# Tuning a minibinder against a YdhG-like protein

The target is a YdhG-like domain-containing protein from Maritalea myrionectae, possibly a single domain of a longer chain.

Target sequence: MTPEIGNEITNKVNELILALCPDAGFTSKYGGTLIETVAGDPKSAIGGLFCYENHASFEFSNGATFDDPNHHLEGKGKYRRHLKLVTAKDIDEKQLEFYLRQALC

Its site spans strands bearing Lys29, Leu34, Gly47, Phe50 and Glu59, helical Pro42 and Lys43, and loops carrying Tyr30, Tyr52, Glu53 and Lys78 to Arg80. The binder, 86 residues long, faces it mainly with helices 2 and 4.

Starting binder: MLSDKDFNALIAKAKKGDSDAVLDLFFWHANNQTMLTDEFIAGSRRLLAMMKKYLGKFKDPEIRRRVEAGIADVSQFLKEYDAANN

Predicted complex (target, then binder):
Amino acid sequence: MTPEIGNEITNKVNELILALCPDAGFTSKYGGTLIETVAGDPKSAIGGLFCYENHASFEFSNGATFDDPNHHLEGKGKYRRHLKLVTAKDIDEKQLEFYLRQALC
Amino acid sequence: MLSDKDFNALIAKAKKGDSDAVLDLFFWHANNQTMLTDEFIAGSRRLLAMMKKYLGKFKDPEIRRRVEAGIADVSQFLKEYDAANN
Repeated sequence: MTPEIGNEITNKVNELILALCPDAGFTSKYGGTLIETVAGDPKSAIGGLFCYENHASFEFSNGATFDDPNHHLEGKGKYRRHLKLVTAKDIDEKQLEFYLRQALC
Repeated sequence: MLSDKDFNALIAKAKKGDSDAVLDLFFWHANNQTMLTDEFIAGSRRLLAMMKKYLGKFKDPEIRRRVEAGIADVSQFLKEYDAANN
């Protein structure tokens, strides 16, 4: 994943989150970016964006509880699920907003 | 949040280089760091010690850098906790 693609994914993900949750915060931790529903409040973290060589992973710390009718969520853990984002088109194609609305409620 | 059994299982997986287990432990640490119980602090110390000791099990350079960032973040958290509780 080129830096340009990674930046585009990050920018669009952050824009979408702020549109849904104007109070959201973005904190660099653990080698990624934590998504806090209340900026500066670590206990409000619902997940994070982690960028790798060939993709970004949007992690939902409690994604196992989500409705997933189109089976976009990946992961086998007890609680955590993720969306694999290879290009910014995946934000729409994998319905990131649909899952964000479940995490933010 | 995590039972002792579930926490210990994640630590055991992380010791073998399981990066998903480490990520689960990171979210555990993030979500609980405003509840400064003895159990959470002890778990944080165990997480830090495990990451330091078993860093070599993470072969992918990107994963290794993420674990190193986790070491720095958890270490700083504990440093601040220890300073506040003098």

All structures and binding outcomes here are computed predictions, not measurements. Each variant makes swaps in the binder and is compared with the running best, initially the starting design.

## F27Y, H29F, R66Q and D73E

When these swaps are introduced, predicted binding is greatly weakened. In helix 2, binder Phe27 sits among target Leu34, Gly47, Phe50, Glu59, Ser61 and Arg80, while binder His29 hydrogen-bonds to target Tyr30. In helix 4, Arg66 meets target Phe50 and Asp73 bonds to the target's Tyr30 backbone. The variant has no reliable placement, so no single swap can be blamed.

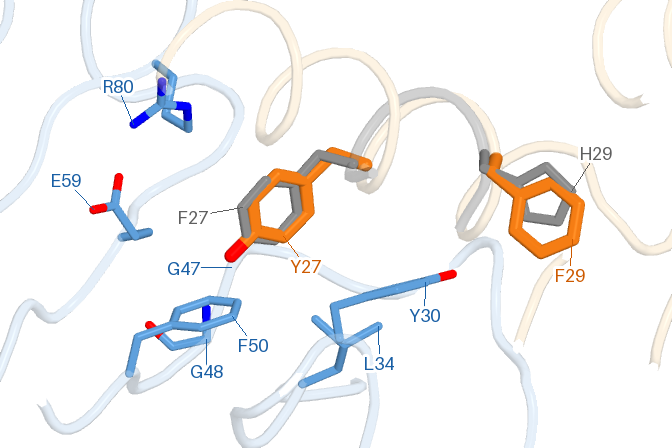
F27Y and H29F near target Tyr30, Leu34 and Phe50, with old side chains gray, new ones orange and target residues blue. The close-ups each come from a single predicted structure, whose polar contacts are dashed; the text follows the consensus of the predictions, so the two can differ.

## F26N and F27K

This variant shows sharply reduced predicted binding. The binder gives up the ring that leans on target Tyr30 and the ring that covers target Leu34 and Phe50. No dependable complex emerges, though a charged lysine plausibly suits that greasy patch poorly.

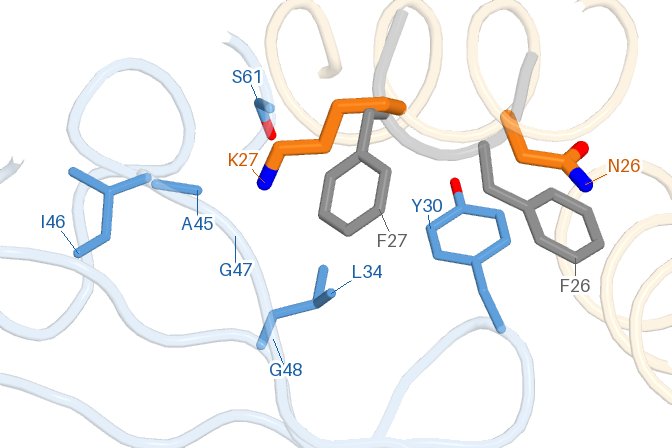
F27K and F26N near target Tyr30, Leu34 and Gly47.

## L23N and F27L

This variant behaves as a badly compromised binder in the model. Binder Asn23 keeps target Arg80 but loses leucine's contacts with Phe50 and Glu59. Binder Leu27 no longer reaches target Leu34, Phe50 or Glu59, suggesting that the smaller side chains leave this surface underfilled.

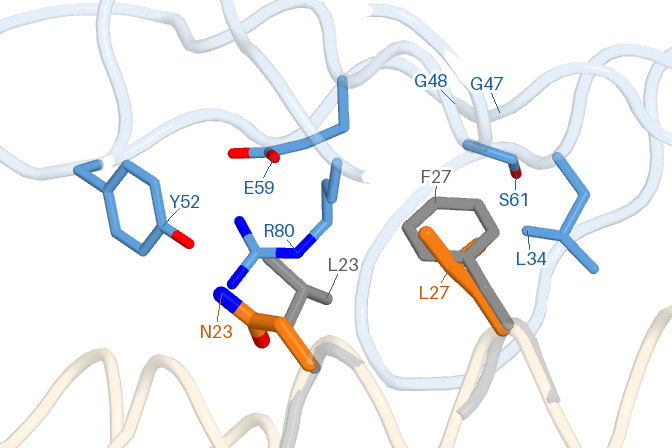
F27L and L23N near target Leu34, Glu59 and Arg80.

## D24G and F26V

Should these swaps be adopted, the target is expected to be held much more weakly. Binder Val26 still touches target Tyr30, but Gly24 cannot make aspartate's salt bridge to target Arg80. Glycine also tends to destabilize helices, and either effect could contribute.

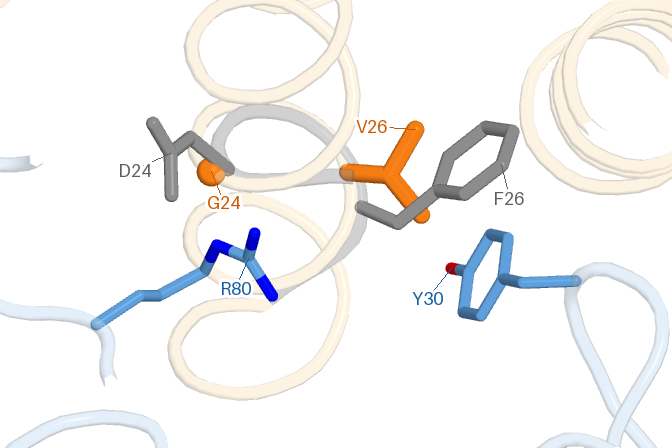
F26V and D24G with target Tyr30 and Arg80.

## A30R, Q33F, I63Y and R66T

With these swaps, computed binding is weakened. Binder Arg30 gains a salt bridge to target Glu36 but approaches the like-charged Lys29, to which binder Phe33 cannot hydrogen-bond as glutamine does. Binder Tyr63 settles against target Tyr52, while Thr66 loses target Phe50. The gains apparently fail to cover the losses.

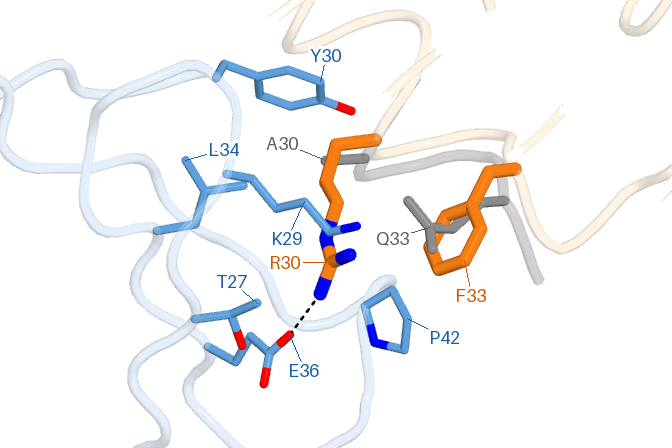
A30R and Q33F near target Lys29, Glu36 and Pro42.

## L2G, L23V, F27D and Q33N

This variant shows greatly reduced predicted binding. Binder Leu2 only grazes target Tyr79, but the other swaps alter side chains touching target Phe50, Arg80 and Lys29. The model cannot place the variant with confidence. Putting an acid beside target Leu34 and Glu59 is one likely cost.

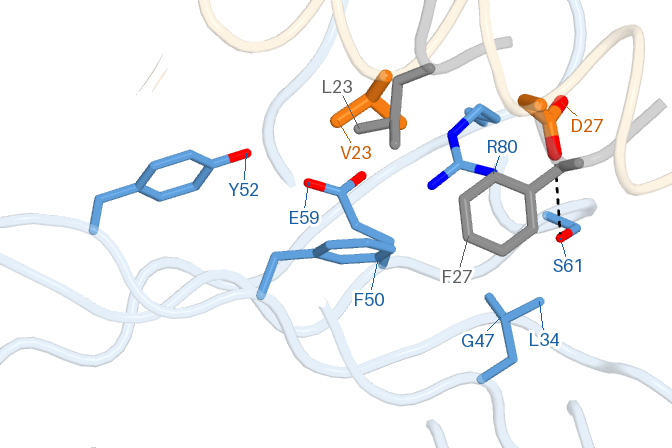
F27D and L23V near target Leu34, Phe50 and Glu59.

## D20E

Variant D20E is predicted to behave much like the running best and is not kept. Binder Glu20 repeats aspartate's salt bridge and backbone hydrogen bond to target Arg80, so either acid seems long enough.

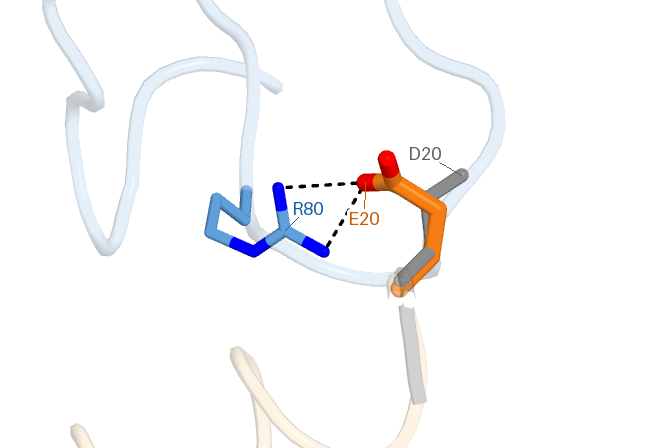
D20E with target Arg80.

## Q33R

Should Q33R be adopted, the target is expected to be held about equally tightly, so the starting design stays. This binder loop position keeps touching target Pro42 and trades its hydrogen bond to Lys29 for one to Tyr30. The new bond and contact along target Lys29 may offset the repulsion between their positive charges.

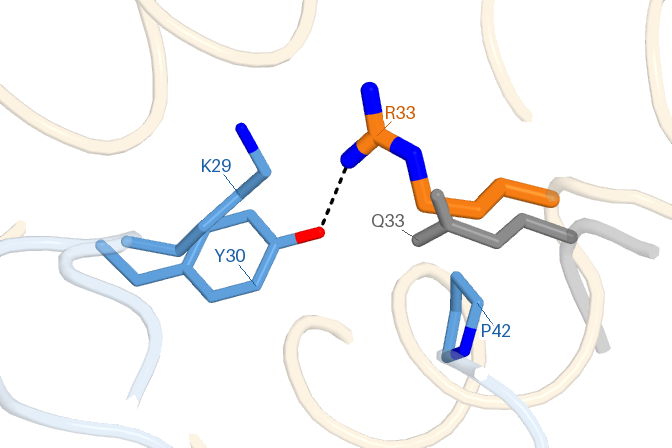
Q33R with target Lys29, Tyr30 and Pro42.

## D20E, M35E, E62D and E68K

When these swaps are introduced, predicted binding is improved, and all four enter the running best. Binder Asp62 retains contact with target Tyr52 and a bond to the Glu53 backbone, but no longer presses against that acid, perhaps easing repulsion. Binder Arg66 gains target Tyr52, while binder positions 35 and 68 make no lasting contact. D20E is neutral alone, and the other swaps cannot be separated.

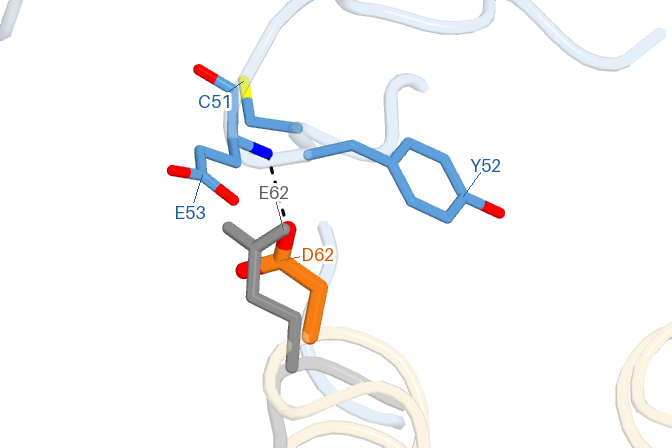
E62D with target Cys51, Tyr52 and Glu53.

## E20K

The E20K variant shows reduced predicted binding. Binder Lys20 keeps the backbone hydrogen bond to target Arg80 but loses the salt bridge. That pairing apparently outweighs the drawback of having glutamate near target Glu59.

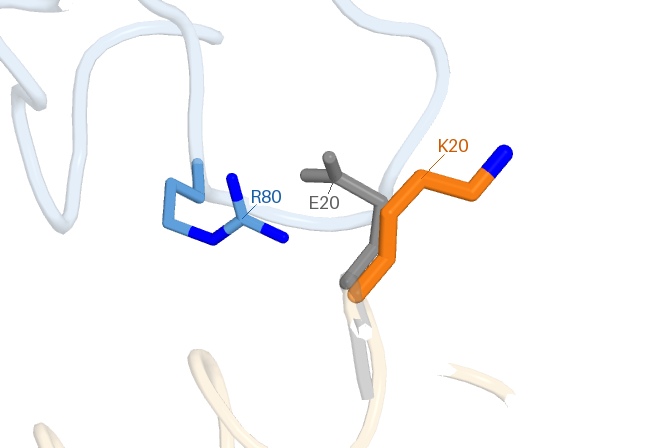
E20K with target Arg80.

## D6E, E20A, F26T and R66K

This variant behaves as a compromised binder in the model. In helix 1, binder Glu6 keeps the salt bridge to target Lys78 and adds a bond to Tyr79, and binder Thr26 still touches target Tyr30. Binder Lys66 shifts its hydrogen bond from target Tyr52 to the Cys51 backbone. Ala20 forfeits the bridge to target Arg80, a plausible cost given E20K.

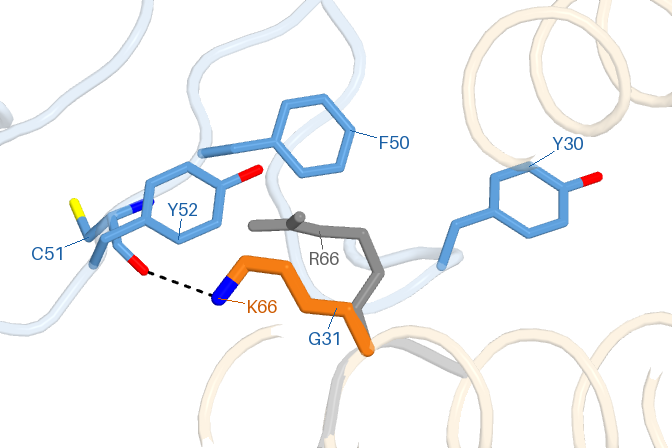
R66K near target Phe50, Cys51 and Tyr52.

## D4K and Q33E

Should these swaps be adopted, the target is expected to be held more tightly, and both are carried forward. Binder Gln33 only brushes the target in the running best, whereas Glu33 forms a salt bridge with target Lys29 and rests against Pro42. Binder Lys4 makes no stable contact, so the new charge pair is the likelier cause, though it is not tested alone.

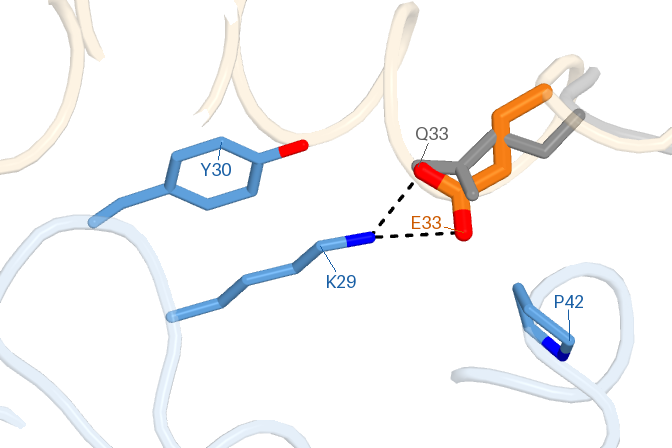
Q33E with target Lys29, Tyr30 and Pro42.

## D24E and F27M

With these swaps, computed binding is greatly weakened. Binder Glu24 preserves the salt bridge to target Arg80. Binder Met27 keeps target Leu34 and Gly47 but loses Phe50, Glu59 and Arg80, suggesting that a flexible chain cannot replace the broad ring.

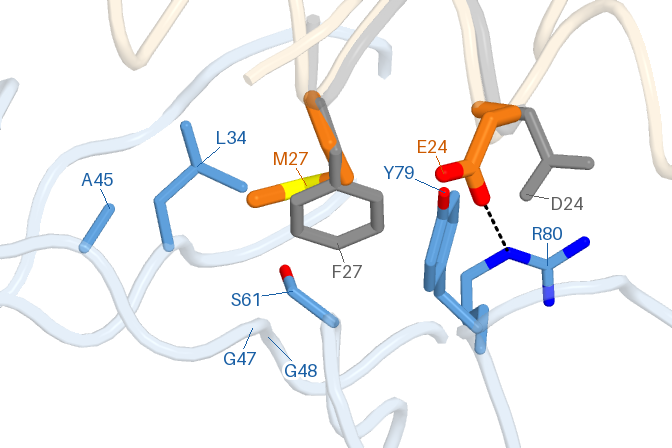
F27M and D24E near target Leu34, Gly47 and Arg80.

## F26Y, N31R, R65S and G70F

This variant shows sharply reduced predicted binding. Binder Tyr26 spreads to target Lys29 and Phe50, Arg31 adds a bond to the target's Lys43 backbone, and Phe70 meets target Tyr30. However, binder Ser65 drops a bond to the target's Cys51 backbone, and binder Asp6 loses its bridge to target Lys78. The added bulk may shift the whole binder.

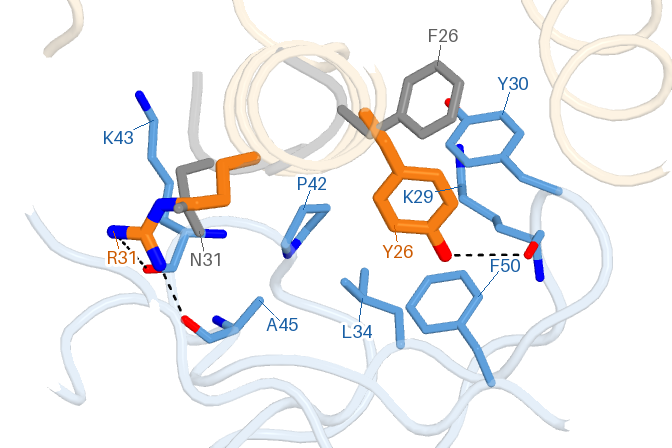
N31R and F26Y near target Lys29, Tyr30, Lys43 and Ala45.

## R66W

Variant R66W is predicted to behave as a compromised binder. Binder Trp66 lies against target Gly31, Phe50 and Tyr52 but lacks arginine's hydrogen bond to Tyr52. Extra aromatic contact seems a poor substitute for a long, polar side chain here.

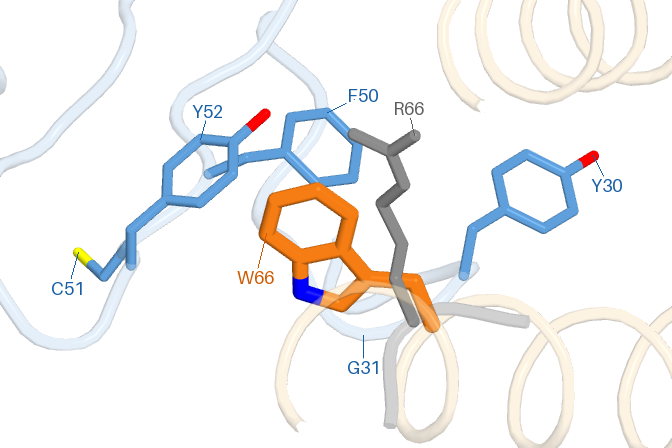
R66W near target Gly31, Phe50 and Tyr52.

## F26Q

Should F26Q be adopted, the target is expected to be held more tightly, so it joins the running best. Binder Gln26 touches and backbone-bonds to target Tyr30 just as phenylalanine does, so local contacts do not explain the gain. The binder may settle differently: its Leu2, Glu20 and Asp24 gain contacts along target Gly77 to Tyr79, while its Leu23 leaves target Phe50 and Glu59.

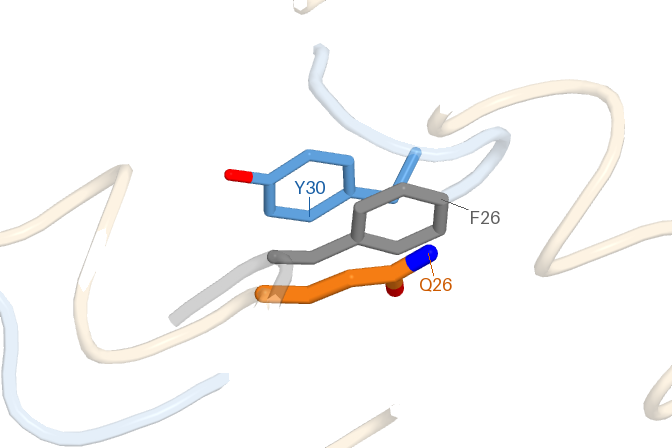
F26Q with target Tyr30.

## N31E and D62A

When these swaps are introduced, predicted binding is weakened. Binder Asn31 hydrogen-bonds to the backbone of target Pro42 and Ala45, while Glu31, lacking an amide donor, bonds to target Ser61 instead. Binder Ala62 keeps target Tyr52 but loses the Glu53 backbone bond. Either loss could matter.

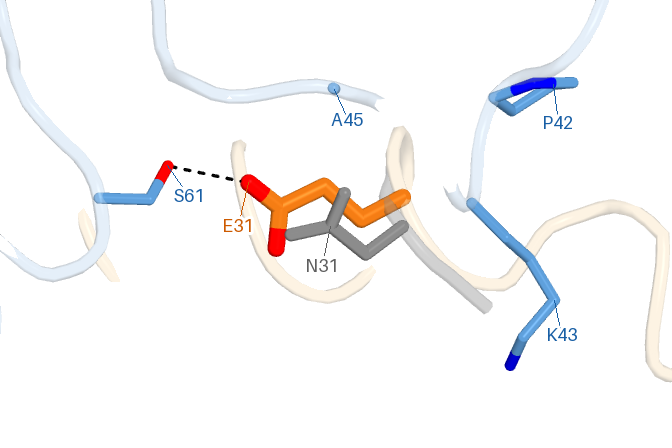
N31E near target Pro42, Ala45 and Ser61.

## D6V, D24Q, N31W and R66F

This variant shows greatly reduced predicted binding. Binder Val6 abandons target Lys78, and Gln24 trades bonds along the target's Lys78 to Arg80 backbone for a bond to Arg80 alone. Binder Trp31 loses asparagine's backbone bonds, and Phe66 loses arginine's links to target Tyr52 and Glu59. These polar losses probably add up.

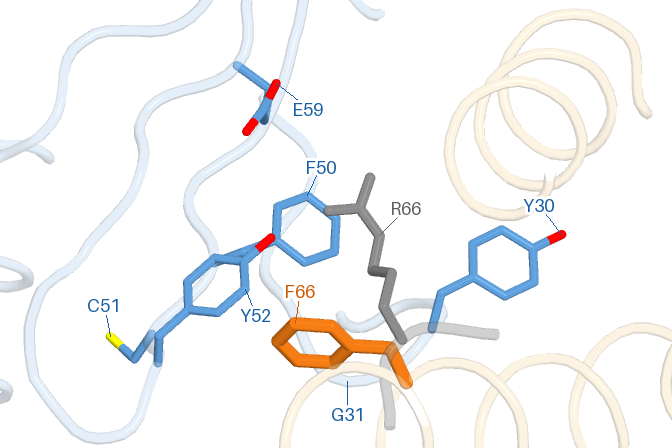
R66F near target Phe50, Tyr52 and Glu59.

## N31Q and R66Y

This variant behaves as a compromised binder in the model and is set aside. Binder Gln31 keeps the bond to target Ala45 but exchanges Pro42 for Ser61. Binder Tyr66 bonds to the target's Cys51 backbone, which may not repay the lost salt bridge to Glu59 and hydrogen bond to Tyr52.

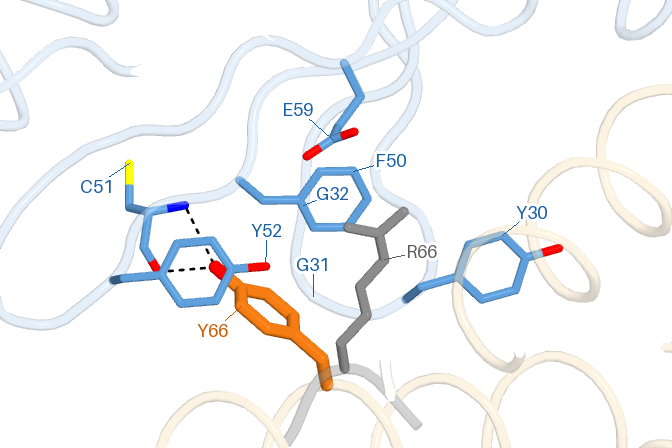
R66Y near target Cys51, Tyr52 and Glu59.

## The resulting design

The overall best carries D4K, D20E, F26Q, Q33E, M35E, E62D and E68K. It is predicted to bind far better than the start, with a confidently modelled interface in which binder Glu35 also forms a salt bridge with target Lys43.

Final binder: MLSKKDFNALIAKAKKGDSEAVLDLQFWHANNETELTDEFIAGSRRLLAMMKKYLGKFKDPDIRRRVKAGIADVSQFLKEYDAANN

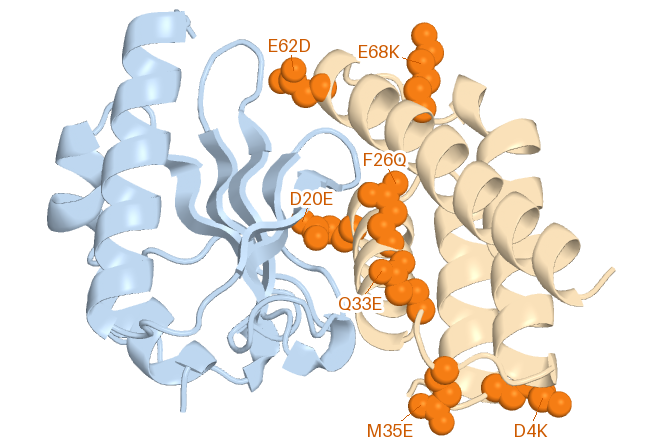
The whole final complex, with the target pale blue, the binder pale orange and side chains that differ from the start as orange spheres.

## What this target wants

The predictions favor phenylalanine at binder position 27, spanning target Leu34, Gly47 and Phe50. Every variant replacing it fares far worse, although each carries other swaps too.

Around that ring, they favor acids facing the target's positive charges: binder Asp6 with target Lys78, aspartate or glutamate at 20 with Arg80, Glu33 with Lys29 and Glu35 with Lys43. They also favor short polar side chains that reach the target's backbone, namely binder Asp24, Asn31 and Asp62, though the evidence comes from combined swaps. Single swaps support binder Gln26 beside target Tyr30, and binder Arg66, which ends up linking target Phe50, Tyr52 and Glu59.

The modelled outcomes argue against removing the acid at binder position 20, shrinking or charging position 27, and trading Arg66 for an aromatic ring. Added bulk that costs a hydrogen bond or salt bridge is generally predicted to weaken binding.